The starting design is an antibody Fv modelled against a bacterial methylated-DNA--protein-cysteine methyltransferase, a DNA repair protein. Its heavy chain (HC) lays a long CDR-H3 loop across the target, and the target's C-terminal tail sits between the HC and the light chain (LC). All structures here are predicted, and each mutation's effect is inferred from the computed interface rather than measured.

Target: MACARQLKEYFDGTRRHFDLPLGPRGTEFQLRVWEALTQIPYGQTRSYRDIALAIGKPTAVRAVGAANGRNPLPIVVPCHRVIGSDGSLTGFAGGLEAKTRLLQLEGSLI

Starting design: VH: QVQLQESGPGLVKPSETLSLTCTVSGGSSSSSTYYYGWIRQPPGKGLEWIGSIFNGVSPNYNPSLKSRVTISVDTSKNQFSLKMNSMTAADTAVYYCAREEIRTDPLSLREPGEIELYWGQGTLVTVSS VL: QSALTQPPSVSGAPGQRVAISCTGSSADILGRNNVHWYQQLPRTAPKLLIYGNDKRPSGVPDRFSGSQSGTSASLVITGLQPEDEADYFCQSLDRSTFSPVFGTGTKVTVL

The predicted pose of the binder on its target:
């Protein structure tokens, strides 16, 4: 199973990009948010405002946060790489500890 | 120009609690993505990571120290702190604060940000009776 | 926690090349993670020298380079200069504890 194998490779440190056919279901707005998330490089973060700007909806920051939190494919669609403009770790279904560990795994220096 | 400066006592008695504060000054950035951390170095020895906290939320601690360490952030004061309980002579070290920042271009999600890491000058903490 | 081992010292004359090794005790320490390098000049705080195995932050001269293969990493200094006399530490992530770990440190002496 390709998804399980690629996730194992991600956690083993041998994979930084996923090559999977994705077809999540959602509203048009949610799909735009989730597509934007896939652009965030491994080991990097972006704010919810950055995502709102990238999808052409700069006033929709809270809605972006809600869409990020409803991501059906965590890790593969990297919702853990999005944080609040104040640095808060809101909007991650796996909880804040898991979000922090994923960011550490991806190469924070400290 | 970003600068970090540790403050706190240089002498702690055994079994007491160390409290250190790091004040961040200079430079402002559109990025607010920070890791705040503490690293120590016993005299003449190597570096030991104590712990860090991502923007004041979910801390991560060295497992050997976790039971007695707390790191917190006060963004309104541009400060973060270390509290370490039950100090012993083995805890004598220079204590460094550090802040990691990733600077990004908000117009380009795909472009990797620049990574910067700033350290304080360090403060010697001696544990002695 | 000496999960990353470095030689205690290396030396070279001005203009020469020196290399510092960093060896992980397991793939969970070094092999699955990027390696970072720090320079610590005498009586100063460490400074980031290399991150992500081979990337130089702004202001770090190109005579410093890094590489990683297997459970080993290397920092190379070419054109050695007197100001390069310092302690050098590697760093990686211990995946079993999600903790950054530093190497044992190497003193570079310029002859």
């Amino acid at each position: 199973m390709a998804c399980a194998r690629q996730l194992k490779e991600y956690f083993d440190g041998t994979r930084r990009h996923f090559d999977l056919p994705l077809g999540p279901r959602g509203t048009e707005f949610q799909l735009r948010v989730w597509e934007a998330l896939t652009q965030i490089p491994y080991g990097q973060t972006r704010s919810y405002r950055d995502i709102a700007l990238a999808i052409g909806k700069p006033t929709a920051v809270r809605a972006v946060g809600a869409a990020n939190g409803r991501n059906p494919l965590p890790i593969v669609v990297p919702c853990h790489r999005v944080i609040g403009s104040d640095g808060s770790l809101t909007g991650f279904a796996g909880g804040l500890e898991a979000k922090t560990r994923l960011l550490q795994l991806e190469g924070s220096l400290i | 120009q970003v600068q970090l400066q540790e403050s706190g006592p240089g002498l702690v008695k055994p079994s007491e609690t160390l409290s250190l504060t790091c004040t961040v000054s200079g430079g402002s950035s559109s990025s607010s993505t920070y890791y705040y951390g503490w690293i120590r170095q016993p005299p003449g020895k190597g570096l030991e990571w104590i712990g860090s906290i991502f923007n004041g939320v979910s801390p991560n601690y060295n497992p050997s120290l976790k039971s007695r360490v707390t790191i917190s952030v006060d963004t309104s004061k541009n400060q973060f702190s270390l509290k370490m309980n039950s100090m012993t002579a083995a805890d004598t070290a220079v204590y460094y604060c550090a802040r990691e920042e990733i600077r990004t271009d908000p117009l380009s999600l795909r472009e990797p940000g620049e990574i910067e890491l700033y350290w304080g000058q360090g403060t010697l903490v001696t544990v002695s009776s | 926690q000496s999960a990353l081992t470095q030689p205690p010292s290396v030396s070279g004359a001005p203009g020469q090349r020196v290399a510092i090794s960093c060896t992980g005790s397991s793939a969970d320490i070094l092999g699955r993670n990027n390696v970072h390098w720090y320079q610590q000049l005498p009586r100063t705080a460490p400074k980031l020298l290399i991150y992500g195995n081979d990337k130089r932050p702004s202001g770090v001269p190109d005579r410093f380079s890094g590489s990683q293969s297997g459970t080993s990493a290397s920092l190379v200094i070419t054109g050695l200069q007197p100001e390069d006399e310092a302690d050098y530490f590697c760093q990686s992530l211990d995946r079993s504890t999600f903790s950054p770990v530093f190497g044992t440190g190497t003193k570079v002496t310029v002859l």

Numbering is sequential along each chain. Binder residues carry HC or LC, and all others belong to the target.

## Round 1

Q: HC Tyr35 in CDR-H1 rests against Ser108 and Ile110, while HC Pro106 in CDR-H3 has no steady contact. What does HC Y35W + P106V do?

A: Predicted binding is improved, and this becomes the baseline. The larger ring of HC Trp35 also reaches Thr100 and Gln104, and HC Val106 meets Arg46. Either may help by burying more surface.

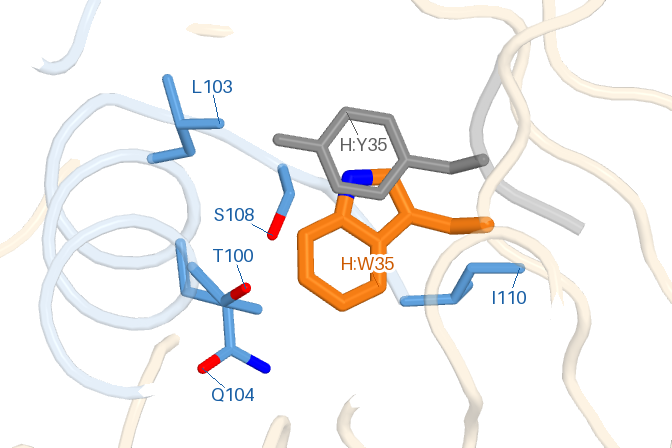
HC Y35W near Thr100, Gln104, Ser108 and Ile110, with the old side chain gray, the new one orange and target residues blue. Throughout, dashed lines are the polar contacts of just the one model drawn; the description keeps to bonds found in a majority of the models.

## Round 2

Q: HC Ser58 in CDR-H2 hydrogen-bonds to Thr100, HC Arg99 grazes Ile110, and HC Arg103 grazes Thr45. How does HC S58N + R99K + R103Y fare?

A: It is strongly disfavored by the calculation and is dropped. HC Asn58 turns to the Gly87 backbone and Leu89, while the other replacements remain marginal. CDR-H3 loses packing against Ala36, Gln39 and Arg46, a possible cause that cannot be assigned to one mutation.

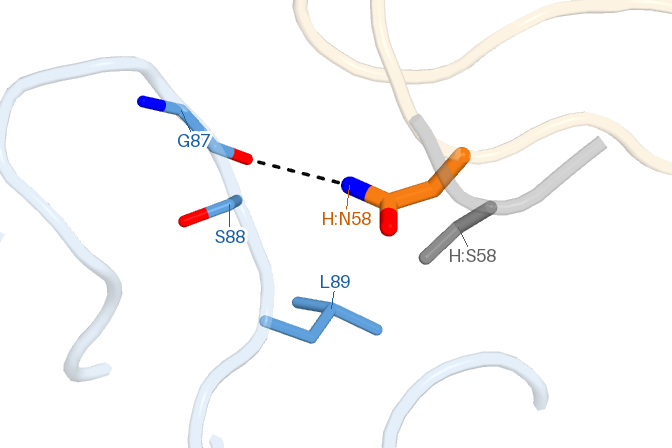
HC S58N near Gly87 and Leu89, with the old binder overlaid on the new pose.

## Round 3

Q: LC Arg95 in CDR-L3 hydrogen-bonds to the Phe11 backbone and leans on Leu105. What follows from LC R95L?

A: The variant outperforms the baseline in silico and replaces it. LC Leu95 only brushes those residues, but LC Asn34 gains hydrogen bonds to Tyr42 and the Leu105 backbone, and HC Asn55 to the Asp86 backbone. The benefit may be indirect, with a shorter, neutral side chain letting nearby loops settle.

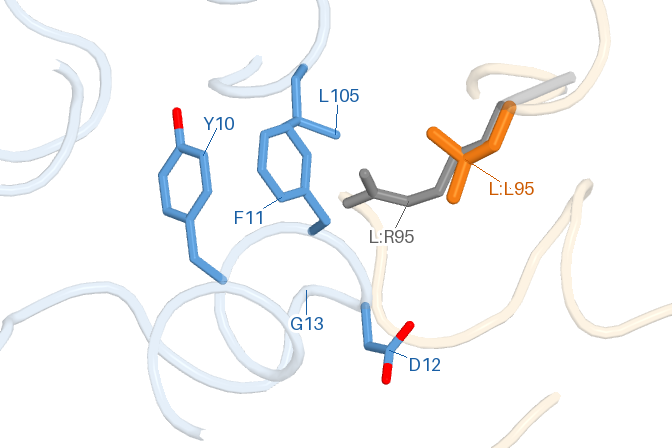
LC R95L near Phe11, Asp12 and Leu105.

## Round 4

Q: HC Asn55 in CDR-H2 bonds to the Asp86 backbone, and HC Pro112 in CDR-H3 skims Pro41, Gln44 and Arg46. What about HC N55D + P112E?

A: The pair is computed to be favorable and is kept. HC Asp55 gives up the bond and just grazes Gly87, while HC Glu112 settles against Pro41 and Gln44. That closer fit may outweigh the loss, though neither mutation is tested alone.

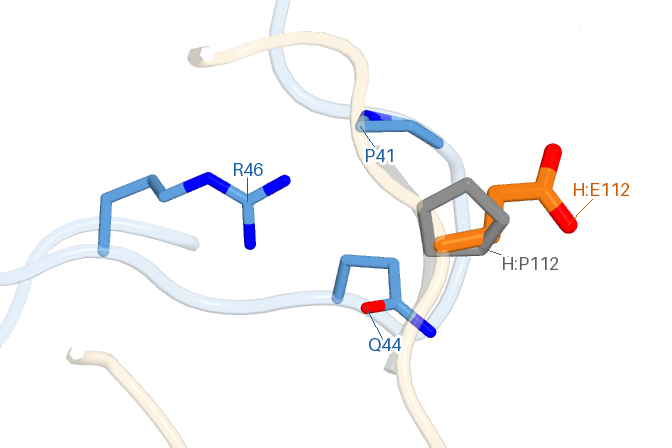
HC P112E beside Pro41, Gln44 and Arg46.

## Round 5

Q: In the first CDR of each chain, HC Ser31, HC Gly37 and LC Gly31 lightly touch Ser85, Ile110 and Asp12, respectively. What comes of HC S31R + HC G37M + LC G31N?

A: The calculation favors the set, and all three carry forward. HC Met37 presses on Ile110, LC Asn31 hydrogen-bonds to the Leu105 backbone, and HC Trp35 trades Ser108 and Ile110 for Leu109. A snugger fit around the tail plausibly helps, despite HC Arg31 lying near the similarly charged Arg49.

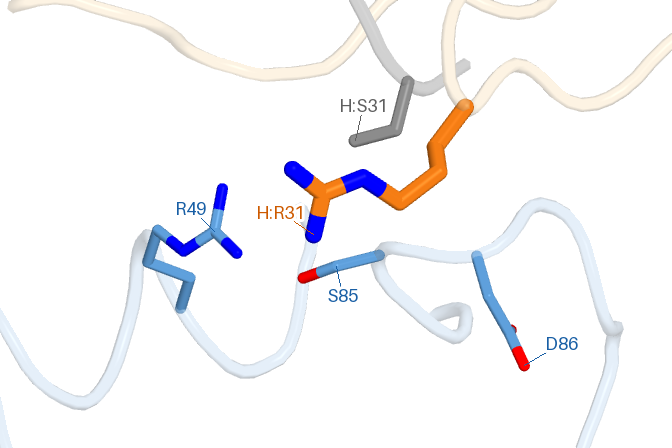
HC S31R near Arg49, Ser85 and Asp86.

## Round 6

Q: HC Asp105 bonds through its backbone to Asp50 despite their like charges, HC Arg110 contacts Gln39, and LC Leu93 contacts Gln104. How does HC D105P + HC R110Q + LC L93P compare?

A: Predicted binding is reduced, so the baseline stays. HC Gln110 retains Gln39 and LC Pro93 adds Leu105, but HC Pro105 exchanges the Asp50 bond for packing on Arg46. Proline has no backbone NH to donate, which may cost more than removing the repulsion gains.

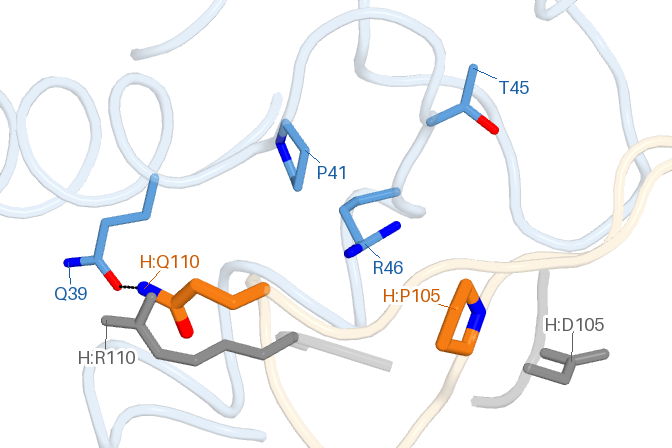
HC D105P + R110Q near Gln39 and Arg46, with the old binder overlaid on the new pose.

## Round 7

Q: HC Thr104 contacts Arg46, Ser47 and Ile83, and HC Leu109 nestles among Ala36, Gln39, Arg46, Asp50, Ile51 and Ala54. What happens with HC T104D + L109Y?

A: It underperforms badly in silico and is discarded. HC Tyr109 keeps most of those neighbors and bonds to the Ala36 backbone, but HC Asp104 loses its packing and merely skirts Asp50. Charge repulsion there, or crowding by the ring, could be responsible.

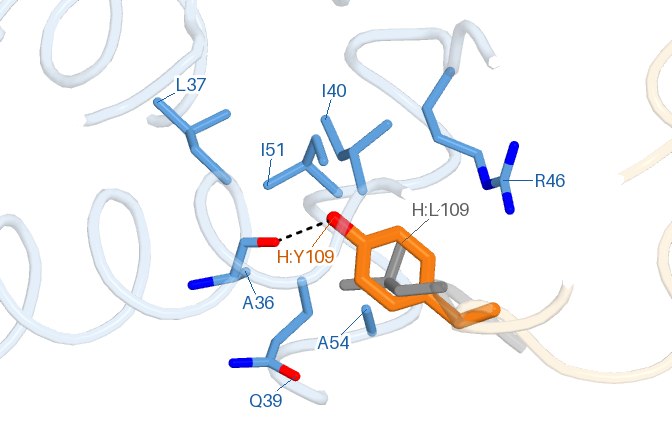
HC L109Y among Ala36, Gln39, Arg46, Ile51 and Ala54.

## Round 8

Q: In CDR-H3, the backbone of HC Arg103 bonds to Thr45, and HC Ile115 lies against Ser108. What does HC R103D + I115Y bring?

A: Predicted binding is sharply reduced, and the baseline stands. The variant cannot be placed reliably on the target, so its contacts cannot show whether charge reversal or added bulk is to blame.

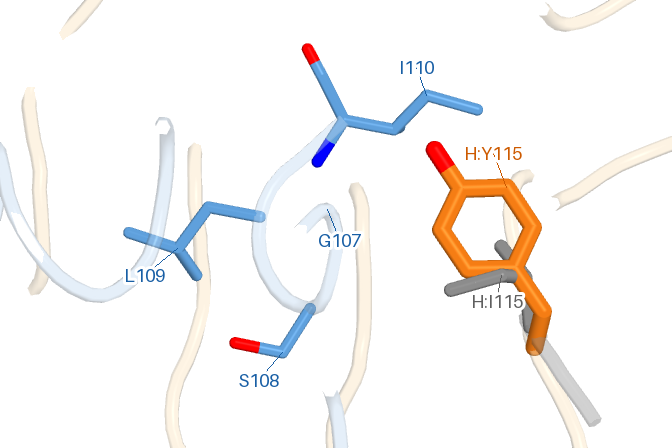
HC I115Y near Ser108, Leu109 and Ile110, with the variant overlaid on the earlier pose.

## Round 9

Q: HC Arg110 rests on Gln39. What is the effect of HC R110A?

A: Predicted binding is essentially unchanged, and the mutation is not adopted. HC Ala110 has only faint contact with Gln39, Pro41 and Arg46, suggesting that the long, charged side chain contributes little.

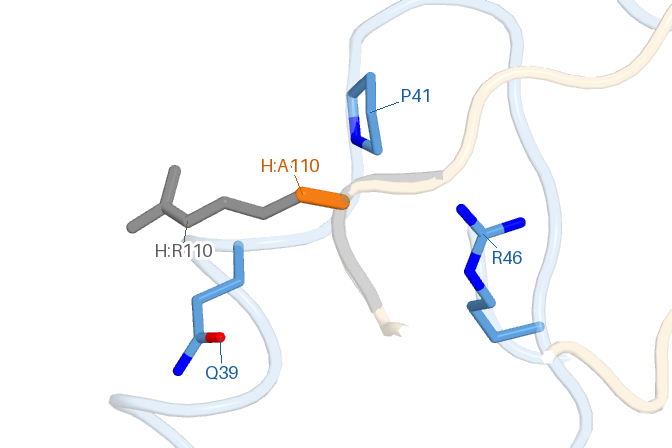
HC R110A near Gln39, Pro41 and Arg46.

## Round 10

Q: HC Phe54 sits against Leu89, Thr100 and Leu109, while LC Asn33 hydrogen-bonds along the target loop from Gly13 to Arg16. How does HC F54Y + LC N33E do?

A: It is computed to be highly unfavorable and is set aside. The binder shifts, and neither new residue holds a steady contact. A hydroxyl may suit the largely nonpolar patch poorly, and glutamate cannot donate hydrogen bonds as asparagine's amide does.

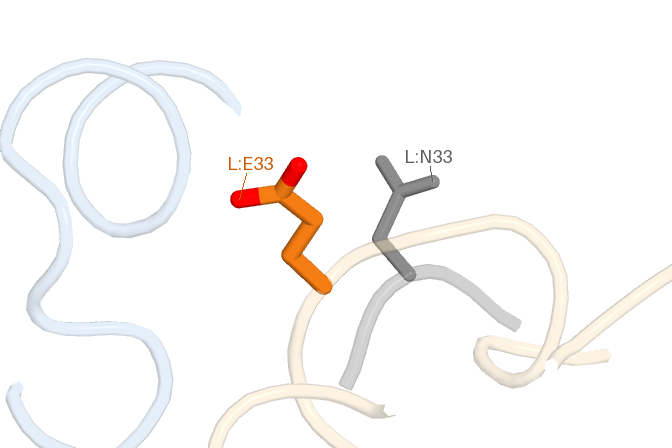
LC N33E, with the old binder overlaid on the new pose and no target residue near enough to draw.

## Round 11

Q: HC Glu111 and HC Gly113 bond through their backbones to Arg46 and Gln44, respectively. What results from HC E111D + G113K?

A: The calculation shows no clear preference, so the baseline remains. Both bonds persist, probably because main-chain contacts can tolerate different side chains.

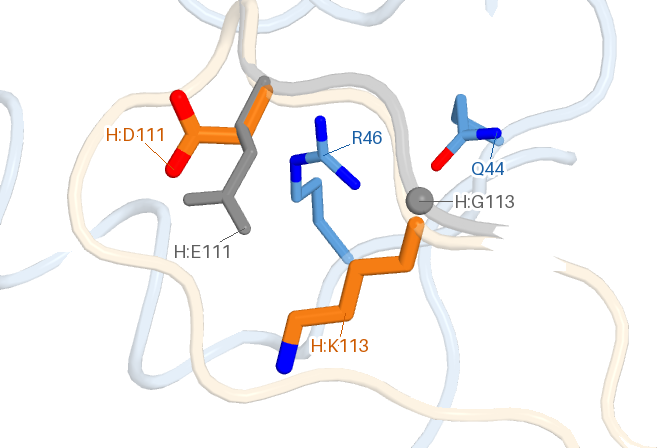
HC E111D + G113K beside Gln44 and Arg46.

## Round 12

Q: HC Arg110 still contacts Gln39. What if the mutation is HC R110P?

A: This variant greatly underperforms in silico and is not kept. HC Pro110 only grazes Gln44, HC Arg103 loses its Thr45 bond, and HC Thr104 leaves Ser47. Since alanine is tolerated here, proline's constrained backbone probably distorts the loop.

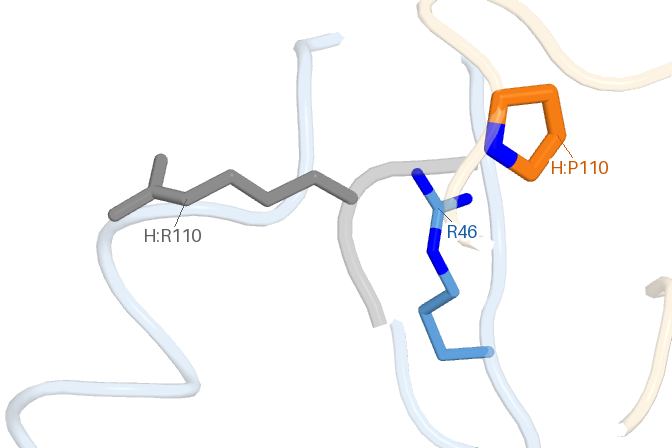
HC R110P near Arg46, with the old binder overlaid on the new pose.

## Round 13

Q: HC Arg31 lies close to the positive charge of Arg49. What does HC R31L change?

A: It performs about the same in silico, and the arginine stays. HC Leu31 removes the like-charge pairing but scarcely reaches Ser85 and Gly87, so this position seems to matter little.

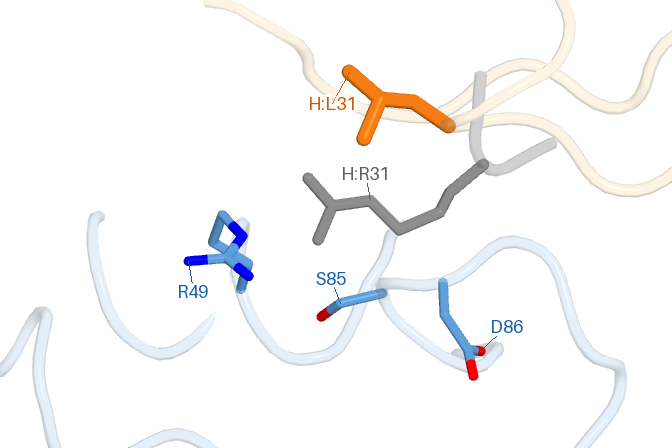
HC R31L near Arg49, Ser85 and Asp86.

## Round 14

Q: HC Val57 in CDR-H2 touches Leu96, and HC Leu109 fills the pocket around Ala36, Ile51 and Ala54. How does HC V57P + L109Y turn out?

A: The calculation heavily disfavors it, leaving the baseline in place. The binder moves, HC Pro57 has no stable contact, and HC Tyr109 lies outside the pocket against Arg49. Both variants containing this tyrosine fare poorly, which suggests excess bulk, but neither isolates it.

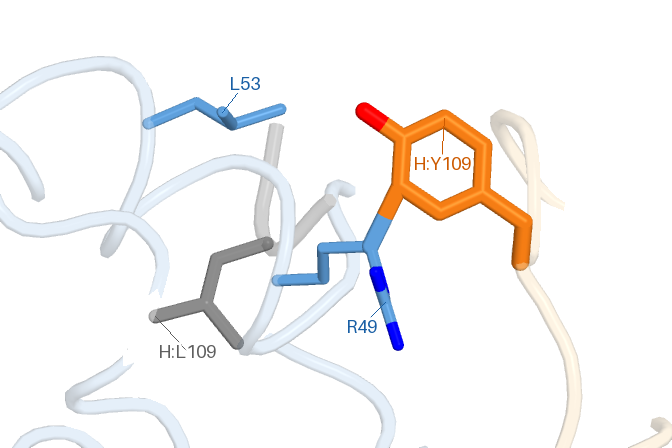
HC L109Y near Arg49 and Leu53, with the old binder overlaid on the new pose.

## Round 15

Q: HC Ser58 now brushes Glu97, and HC Ile102 in CDR-H3 fits against Thr45, Ile83 and Leu109. Where does HC S58R + I102A lead?

A: Predicted binding is greatly reduced, and the pair is dropped. HC Arg58 forms a salt bridge with Glu97, but HC Ala102 hardly reaches Gly87 and the binder shifts. Lost hydrophobic packing may outweigh the new charge pair.

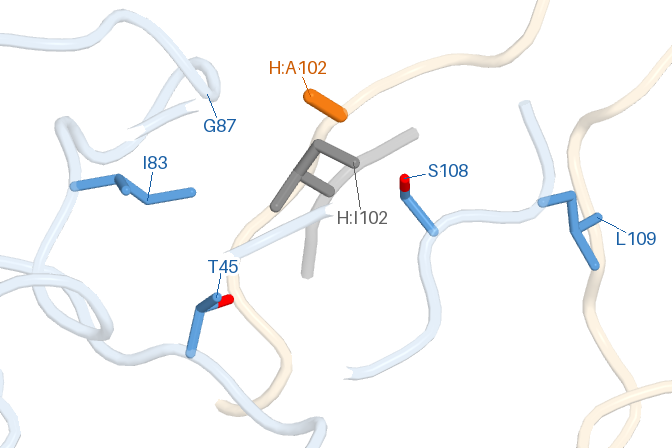
HC I102A near Thr45, Ile83, Gly87 and Leu109.

## The resulting design

The best design is the baseline from round 5, which far outperforms the start in silico and has a confidently predicted interface. It carries HC S31R + Y35W + G37M + N55D + P106V + P112E and LC G31N + R95L.

Final design: VH: QVQLQESGPGLVKPSETLSLTCTVSGGSSSRSTYWYMWIRQPPGKGLEWIGSIFDGVSPNYNPSLKSRVTISVDTSKNQFSLKMNSMTAADTAVYYCAREEIRTDVLSLREEGEIELYWGQGTLVTVSS VL: QSALTQPPSVSGAPGQRVAISCTGSSADILNRNNVHWYQQLPRTAPKLLIYGNDKRPSGVPDRFSGSQSGTSASLVITGLQPEDEADYFCQSLDLSTFSPVFGTGTKVTVL

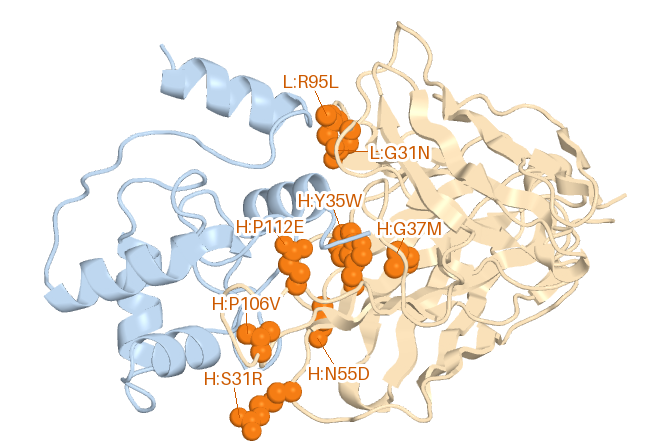
The final complex, with the target pale blue, the binder pale orange and side chains that differ from the start as orange spheres.

The predictions favor large nonpolar side chains around the target's last helix and tail: HC Trp35 and HC Phe54 against Thr100 and Leu109, and HC Met37 against Ile110. On the light chain, they favor neutral hydrogen-bonding amides, with LC Asn31, LC Asn33 and LC Asn34 engaging the target's backbone. Leucine over arginine at LC position 95 is the only gain traced to a single mutation.

Along CDR-H3, the favored arrangement puts branched HC Ile102 and HC Thr104 against Ile83, aliphatic HC Leu109 in the pocket by Ala36 and Ile51, and HC Glu112 along Pro41 and Gln44. The loop's backbone bonds to Gln44, Thr45, Arg46 and Asp50, and its shape appears to matter more than the side chains at HC positions 110, 111 and 113.

The clearest thing to avoid is proline at HC position 110. With less certainty, since these changes come in combinations, the predictions also argue against proline at HC position 105, shrinking HC Ile102, enlarging HC Leu109, adding a hydroxyl to HC Phe54, and putting acidic residues in place of HC Arg103, HC Thr104 or LC Asn33.